# Replacements in a nanobody designed against a NIPSNAP protein

The target is a NIPSNAP protein from Pseudomonadota, or possibly one domain of it.

Target sequence: MYVERCTYHCLPDRLPALLDRFRNDTLRLFEKHDFRPLGFFVTEFGQNRPELVYLLAWDSLDQRMAAWQAFRADPEWTVARKKSEEDGFLVDAMSNDILIPTDFSPIR

Starting nanobody (VHH), numbered sequentially along the chain: QVQLVESGGGLVQPRGSLRLSCAASGFTPFINKISWYRQAPGKEREMVSTIGMLAGTTNYSDSVKGRFTISRDNAKNTVYLHMNSLKPEDTAVYYCNARTFSDSPWGQGTQVTVSS

Co-folded model of the target and the binder:
């Protein structure tokens, strides 16, 4: 199993709009495309606030690649992204890390 | 691990109704999807309906659309399959399946018999 850590560094004051896109569109699209989220978090303390972090489970990197390709190609995603950014961009930077659980991890 | 227990099966007349329950226990916060499958004698197990646990997205096989409804009760950690307008062709063992972050456990099944 792989765990993907996705990190969105939001522009100032844009975190509420990013979270609204998740609530209204992204979570449903994740379900549509068989994403397996483990959790969604905002950074309470840190130099990179405001920030959204979420974790995804994958059986393989090929599965991950196919799922993200299908998600990005979905017209429903294109519409949702445009709507959320009518008043400007939401994120300044994003990163993705592929993690392997340790044998002592409860998620493994 | 997640444990699944089905209930609500039984004998019913054609055009009747039943409600199946799938109760989930154990490590439930990481269930992504719960599905109902069925298997008639001599046939392969087939998908009936699914519900996503994050946003509640539902799907149905063509054979049950308009007759079956899947729903969930978060307070009870339970998913329901409401079966209406039952036909003899719906006779099968109905299984609940969960997709977790790491595995896909199955329940033991509940028999539904629609008299011919």
């Amino acid at each position: 199993m792989y765990v993907e850590r996705c990190t969105y560094h939001c522009l100032p004051d844009r975190l509420p709009a990013l979270l609204d896109r998740f609530r209204n569109d992204t979570l449903r699209l994740f379900e549509k495309h068989d994403f397996r989220p483990l959790g969604f978090f905002v950074t309470e303390f840190g130099q990179n606030r405001p920030e959204l972090v979420y974790l995804l489970a994958w059986d393989s990197l090929d599965q991950r690649m196919a799922a993200w390709q299908a998600f990005r190609a979905d017209p429903e995603w294109t519409v949702a992204r445009k709507k959320s950014e009518e008043d400007g961009f939401l994120v300044d930077a994003m990163s993705n890390d592929i993690l392997i659980p340790t044998d002592f991890s409860p998620i493994r | 691990q997640v444990q699944l227990v089905e209930s609500g099966g039984g004998l019913v007349q054609p055009r009747g109704s039943l409600r199946l329950s799938c109760a989930a226990s154990g490590f439930t916060p990481f269930i992504n999807k719960i599905s109902w499958y069925r298997q008639a004698p001599g046939k392969e197990r087939e998908m009936v309906s699914t519900i996503g646990m994050l946003a509640g997205t539902t799907n149905y096989s063509d054979s049950v659309k308009g007759r079956f409804t899947i729903s969930r009760d978060n307070a009870k950690n339970t998913v329901y399959l409401h079966m209406n307008s039952l036909k003899p062709e719906d006779t099968a063992v109905y299984y609940c399946n969960a997709r977790t972050f790491s595995d896909s456990p199955w329940g033991q099944g509940t028999q539904v018999t629609v008299s011919s």

All structures and binding outcomes here are computational predictions, and none comes from an experiment.

## The CDR loops and target residues 31 to 38

The G52H variant, modelled in complex with the target, is seemingly a weaker binder than the starting design. Gly52 in CDR2 only grazes Glu31, which lies in a target helix. Histidine packs against that glutamate, but the binder's Leu54 stops doing so, suggesting that the added ring disturbs the fit of the loop. The starting sequence remains the working design.

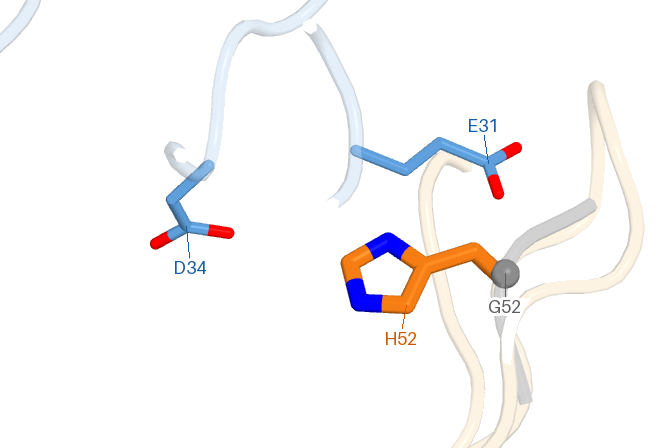
G52H beside target Glu31 and Asp34, with the old side chain in gray, the new one in orange and target residues in blue. Only one of the repeated predictions is pictured each time, with dashes for its possible hydrogen bonds; only those that persist from model to model count as bonds in the text.

F101P, in CDR3, has little predicted consequence for complex formation and is not carried forward. Phe101 packs against target Met1, Leu38 and Ile107, while its backbone hydrogen bonds to Arg36. Proline keeps the hydrogen bond and the Leu38 contact, and binder Ala55 gains packing on target Glu31. The full reach of the aromatic ring appears dispensable.

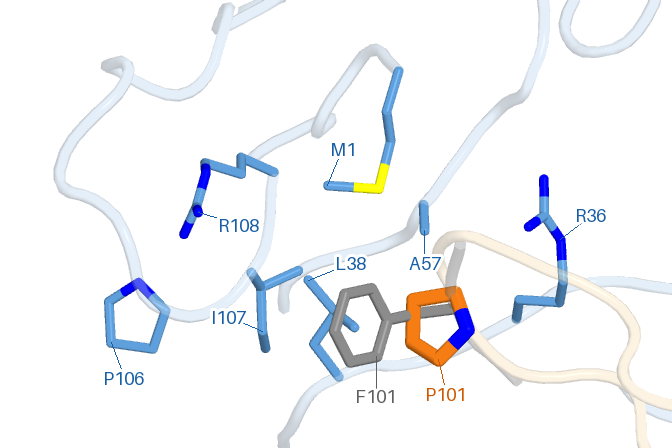
F101P with target Met1, Arg36, Leu38 and Ile107 among the surrounding residues.

With K33G, in CDR1, predicted binding suffers. Lys33 forms a salt bridge with target Asp34, whereas glycine makes no lasting contact. The binder also loses the salt bridge from Arg99 to target Asp59 and the backbone hydrogen bond from Gly56 to target Glu31. The lysine may therefore help position the binder as well as pair a charge, and it stays.

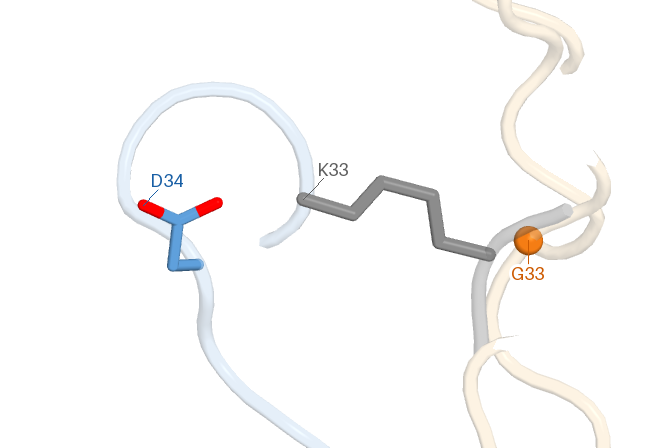
K33G next to target Asp34.

If N32D is introduced into CDR1, binding is expected to weaken. Asn32 packs on target Arg36 and hydrogen bonds to the backbone of Pro37. Aspartate trades both for a salt bridge with Arg36, probably because a carboxylate cannot donate a hydrogen bond to a backbone carbonyl. CDR3 contacts change too: Arg99 switches from target Asp59 to Asp34, Thr100 gains a backbone hydrogen bond to Arg36, and Phe101 leaves Met1. Asparagine is retained.

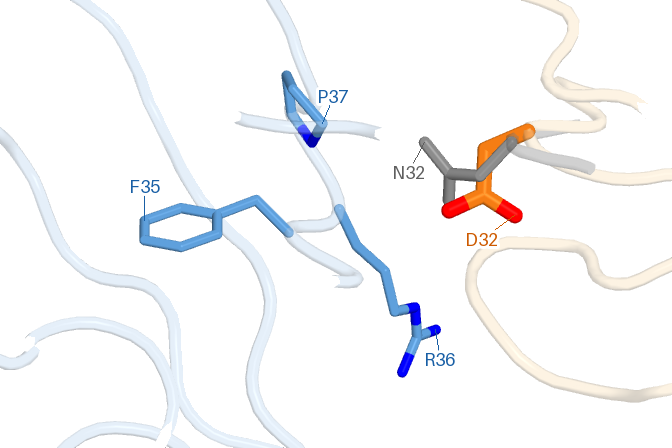
N32D with target Phe35, Arg36 and Pro37.

Relative to the working design, N32Y makes the nanobody a better predicted binder. Tyrosine preserves both the packing on target Arg36 and the hydrogen bond to the Pro37 backbone, and it adds packing on Pro37 itself. Aromatic rings sit well against arginine and proline, so the gain plausibly comes from covering more of this loop while keeping a hydrogen bond donor. N32Y joins the working design.

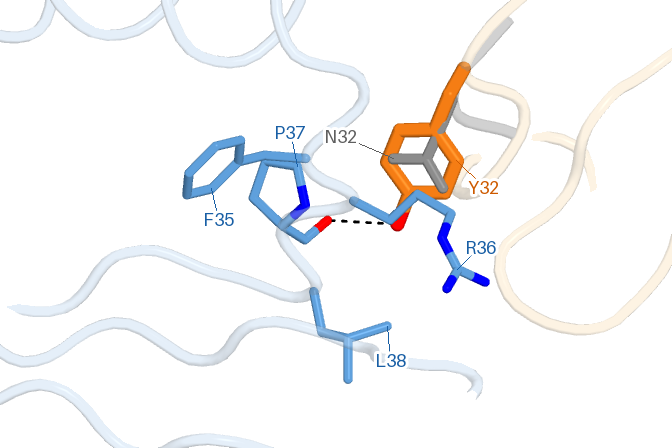
N32Y alongside the target segment from Phe35 to Leu38.

## The Leu38 and Ile107 patch and the Glu31 helix

The F30V variant is seemingly a weaker binder in the modelled complex. Phe30, in CDR1, rests on a hydrophobic patch formed by Leu38 in a target strand and Ile107 in a target loop. Valine is also nonpolar but holds no contact with the target, presumably because it is too short. Phenylalanine is kept.

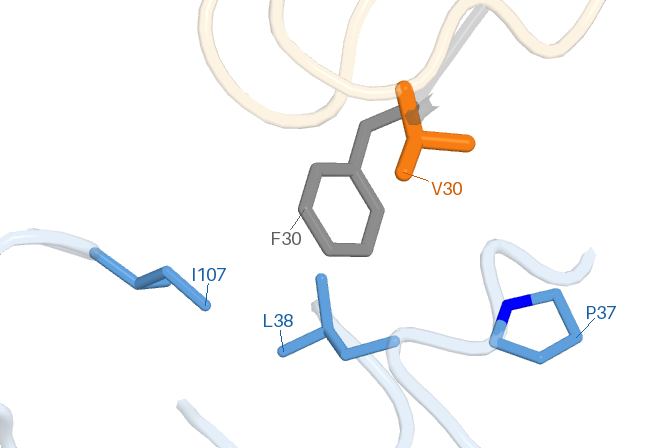
F30V near target Pro37, Leu38 and Ile107.

The predicted consequence of G52Y for complex formation is a loss. Unlike glycine, tyrosine packs on target Glu31 and hydrogen bonds to Asp34, and binder Thr57 also gains packing on Glu31. However, the binder's Met53 loses its backbone hydrogen bond to Glu31, and Phe30 comes off the hydrophobic patch. As with histidine, a bulky residue here seems to make its contacts at the expense of others, so Gly52 stays.

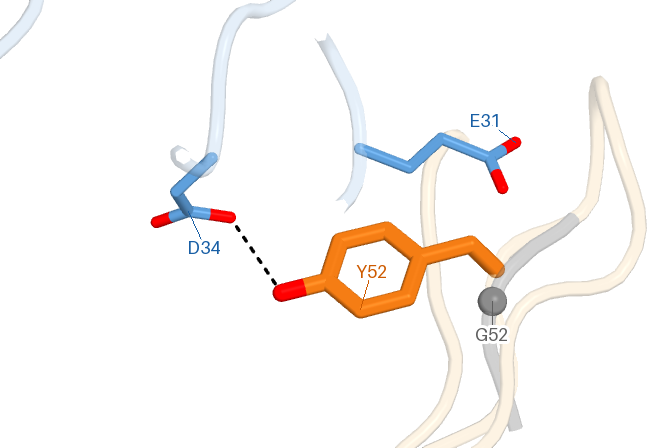
G52Y with target Glu31 and Asp34.

In the case of G56K, in CDR2, computed binding declines and the replacement is dropped. Gly56 hydrogen bonds to target Glu31 through its backbone. Lysine keeps that bond but forms no salt bridge with the glutamate. The contacts do not explain the decline, although the loop may favor a backbone shape that glycine adopts most easily.

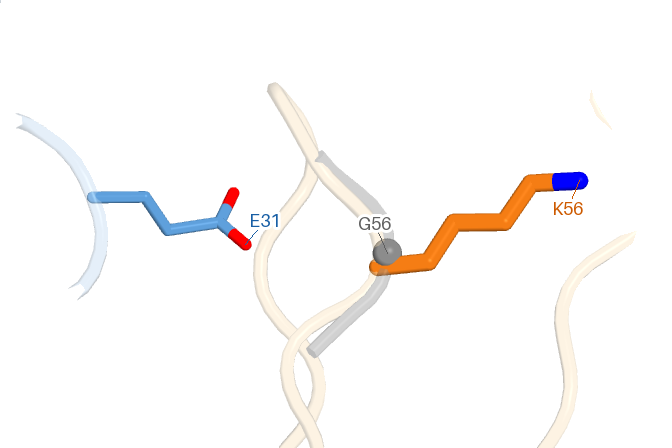
G56K beside target Glu31.

If F30A is introduced, binding is predicted to weaken sharply. Alanine reaches neither Leu38 nor Ile107 on the target, and binder Phe101 also loses its packing on Met1. New CDR2 contacts, from Leu54 to target Leu27 and from Thr57 to target Glu31, do not make up for this. The penalty exceeds that for valine, consistent with a need for nonpolar bulk, and Phe30 remains.

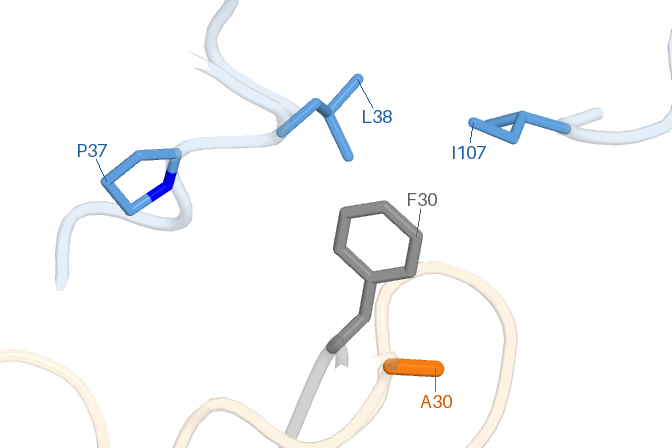
F30A with target Pro37, Leu38 and Ile107.

Compared with the working design, G56P gives a poorer predicted binder. Proline lacks a backbone amide hydrogen, and the hydrogen bond from Gly56 to target Glu31 gives way to a glancing contact. That loss may contribute, but lysine keeps the bond and also fares worse. A preference for glycine's conformational freedom would fit both results, and Gly56 is retained.

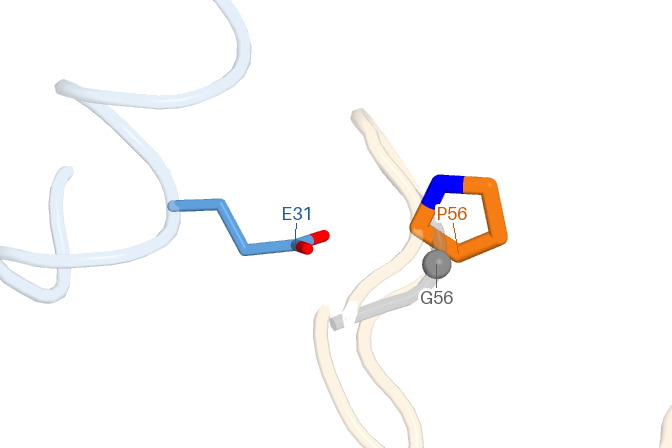
G56P next to target Glu31.

## CDR1 and CDR2 from Arg23 to the hydrophobic patch

Modelled with the target, the Y32E variant appears to be a much weaker binder. Glutamate packs on target Arg36 and forms a salt bridge with it, but gives up tyrosine's packing and hydrogen bond at Pro37. Binder Phe30 leaves its patch and Lys33 loses its salt bridge with Asp34, while CDR2 gains packing on target Leu27 and Glu31. Together with N32D, this suggests that pairing with the arginine's charge is no substitute for engaging Pro37. Tyr32 stays.

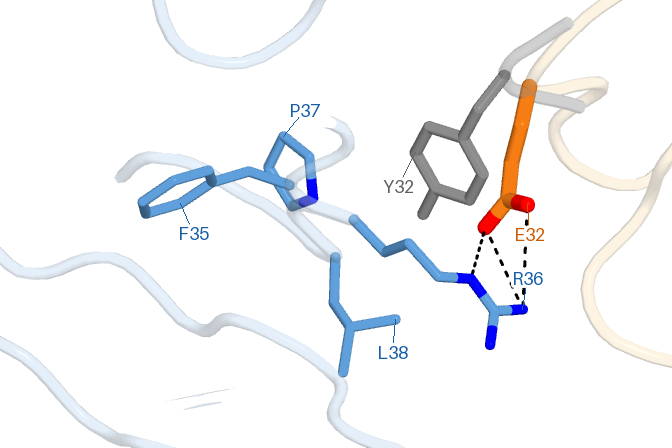
Y32E with target Phe35, Arg36, Pro37 and Leu38.

For F30M, the computed effect on complex formation is a loss. Methionine retains phenylalanine's contact with target Leu38 but not the one with Ile107, and binder Thr57 gains packing on Glu31. A flexible nonpolar chain apparently covers the patch less well than a broad ring, and the replacement is set aside.

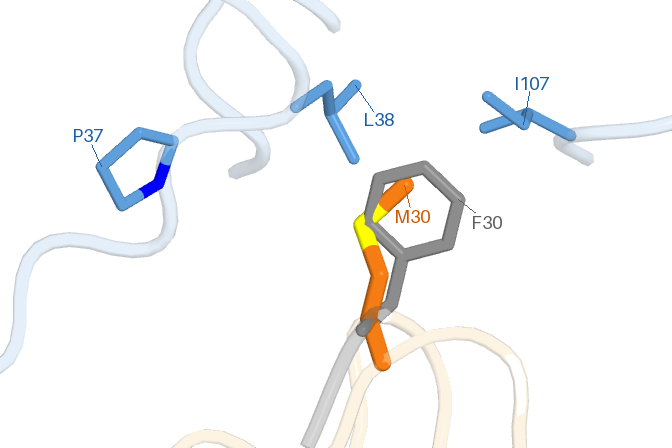
F30M near target Pro37, Leu38 and Ile107.

With A55K, in CDR2, predicted binding is essentially unaffected. Ala55 packs on target Arg28 and makes a backbone hydrogen bond to Glu31. Lysine keeps both, adds packing on Leu27 and hydrogen bonds to the backbone of Arg23. Binder Thr57 gains packing on Glu31, but Leu54 loses it, and Phe30 loses its contacts with Leu38 and Ile107. The gains and losses may cancel, and the working design keeps alanine.

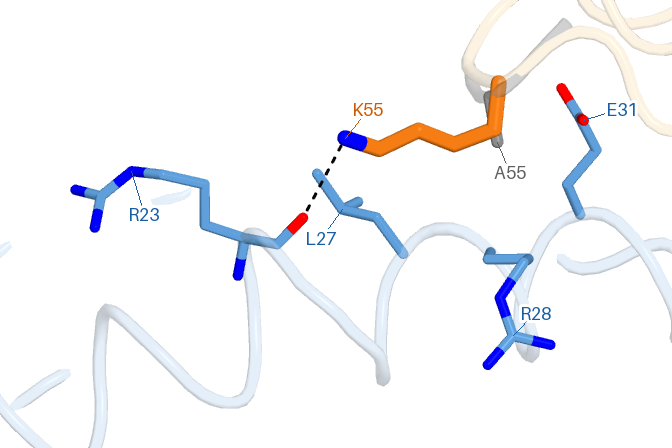
A55K with target Arg23, Leu27, Arg28 and Glu31.

If F30H is placed in the binder, binding is expected to weaken. Histidine has no stable contact with target Leu38 or Ile107, although binder Thr57 again packs on Glu31. Its ring is smaller and more polar than that of phenylalanine, so aromatic character alone seems insufficient for this patch. Phe30 is retained.

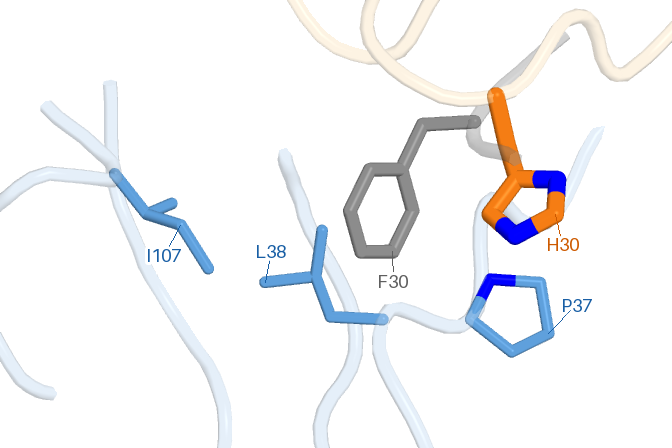
F30H beside target Pro37, Leu38 and Ile107.

## CDR3 near the target termini and CDR2 along the helix

Relative to the working design, F101V gives an equivalent predicted binder and is not adopted. Valine keeps the packing on target Met1 and Leu38 and the backbone hydrogen bond to Arg36, but does not reach Ile107. In CDR2, Leu54 exchanges packing on target Glu31 for Leu27, and Thr57 gains packing on Glu31. Phenylalanine, proline and valine all share the Leu38 contact and the backbone bond, which may be what matters at position 101.

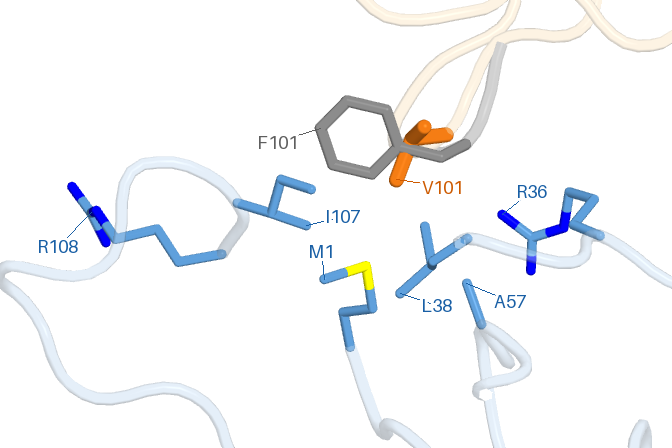
F101V among target residues including Met1, Arg36, Leu38 and Ile107.

The S102W variant, modelled in the complex, is seemingly a weaker binder. Ser102 in CDR3 only brushes target Arg36, and tryptophan makes similarly faint contact with Pro106 and Arg108. Binder Arg99 stops packing on Arg36 and Leu54 moves from Glu31 to Leu27, while Phe101 gains contact with target Ala57. The large ring seems to unsettle its neighbors without finding a surface of its own, so serine stays.

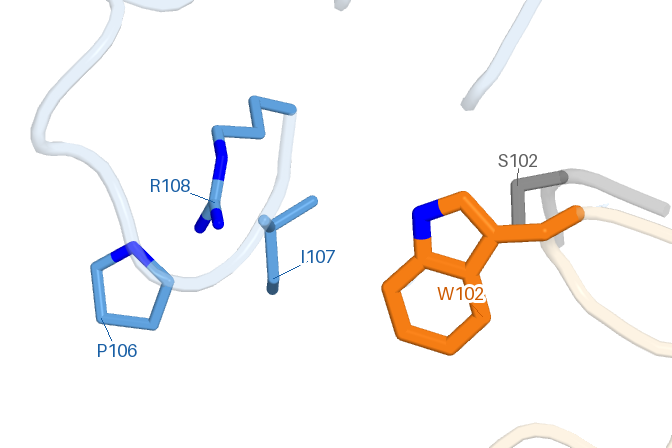
S102W with target Pro106, Ile107 and Arg108.

The predicted consequence of T57I, in CDR2, is a gain in binding. Thr57 hydrogen bonds to target Glu31 through both its backbone and its side chain. Isoleucine gives up the side-chain bond, keeps the backbone one, and packs against Arg28, Glu31 and Lys32. These charged helix residues have nonpolar stems, and covering them is probably worth more than the hydroxyl's hydrogen bond. T57I is carried forward.

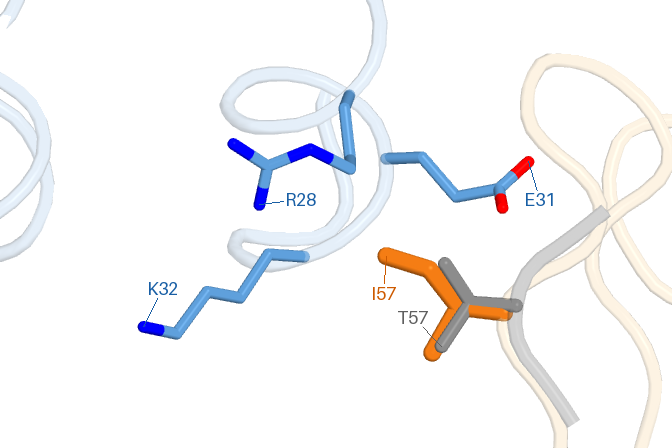
T57I with target Arg28, Glu31 and Lys32.

## The final complex and the target's preferences

The best design overall carries N32Y and T57I. It is predicted to bind far better than the starting nanobody, with moderate confidence in the modelled interface.

Final sequence: QVQLVESGGGLVQPRGSLRLSCAASGFTPFIYKISWYRQAPGKEREMVSTIGMLAGITNYSDSVKGRFTISRDNAKNTVYLHMNSLKPEDTAVYYCNARTFSDSPWGQGTQVTVSS

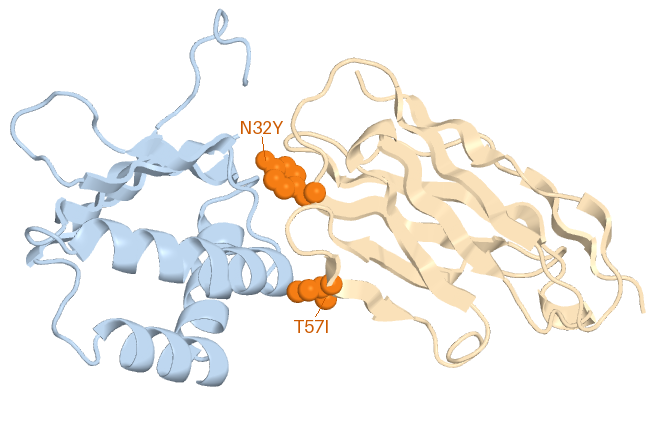
The whole final complex, with the target in pale blue, the binder in pale orange and the side chains that differ from the start as orange spheres.

In CDR1, the predictions favor a large nonpolar ring at position 30 to span target Leu38 and Ile107, with smaller, more flexible or more polar side chains all faring worse. At position 32 they favor tyrosine, which covers Arg36 and Pro37 and hydrogen bonds to the target backbone. Lysine at position 33 supplies the positive charge for target Asp34.

In CDR2, the backbone of residues 53 to 57 hydrogen bonds to target Glu31, and Leu54 packs on Glu31 and Pro37. The predictions favor glycine at positions 52 and 56 and a branched nonpolar side chain at 57, while position 55 accepts alanine or lysine. In CDR3, Arg99 pairs with target Asp59 despite lying near the like charge of Arg36, though no variant tests it directly. Position 101 tolerates smaller nonpolar residues that keep the Leu38 contact and the backbone bond to Arg36.

The predictions argue against acidic residues at position 32, rings at 52, tryptophan at 102 and loss of the lysine at 33. Overall, they favor side chains that extend the packing, even on charged target residues, while leaving the surrounding backbone hydrogen bonds in place.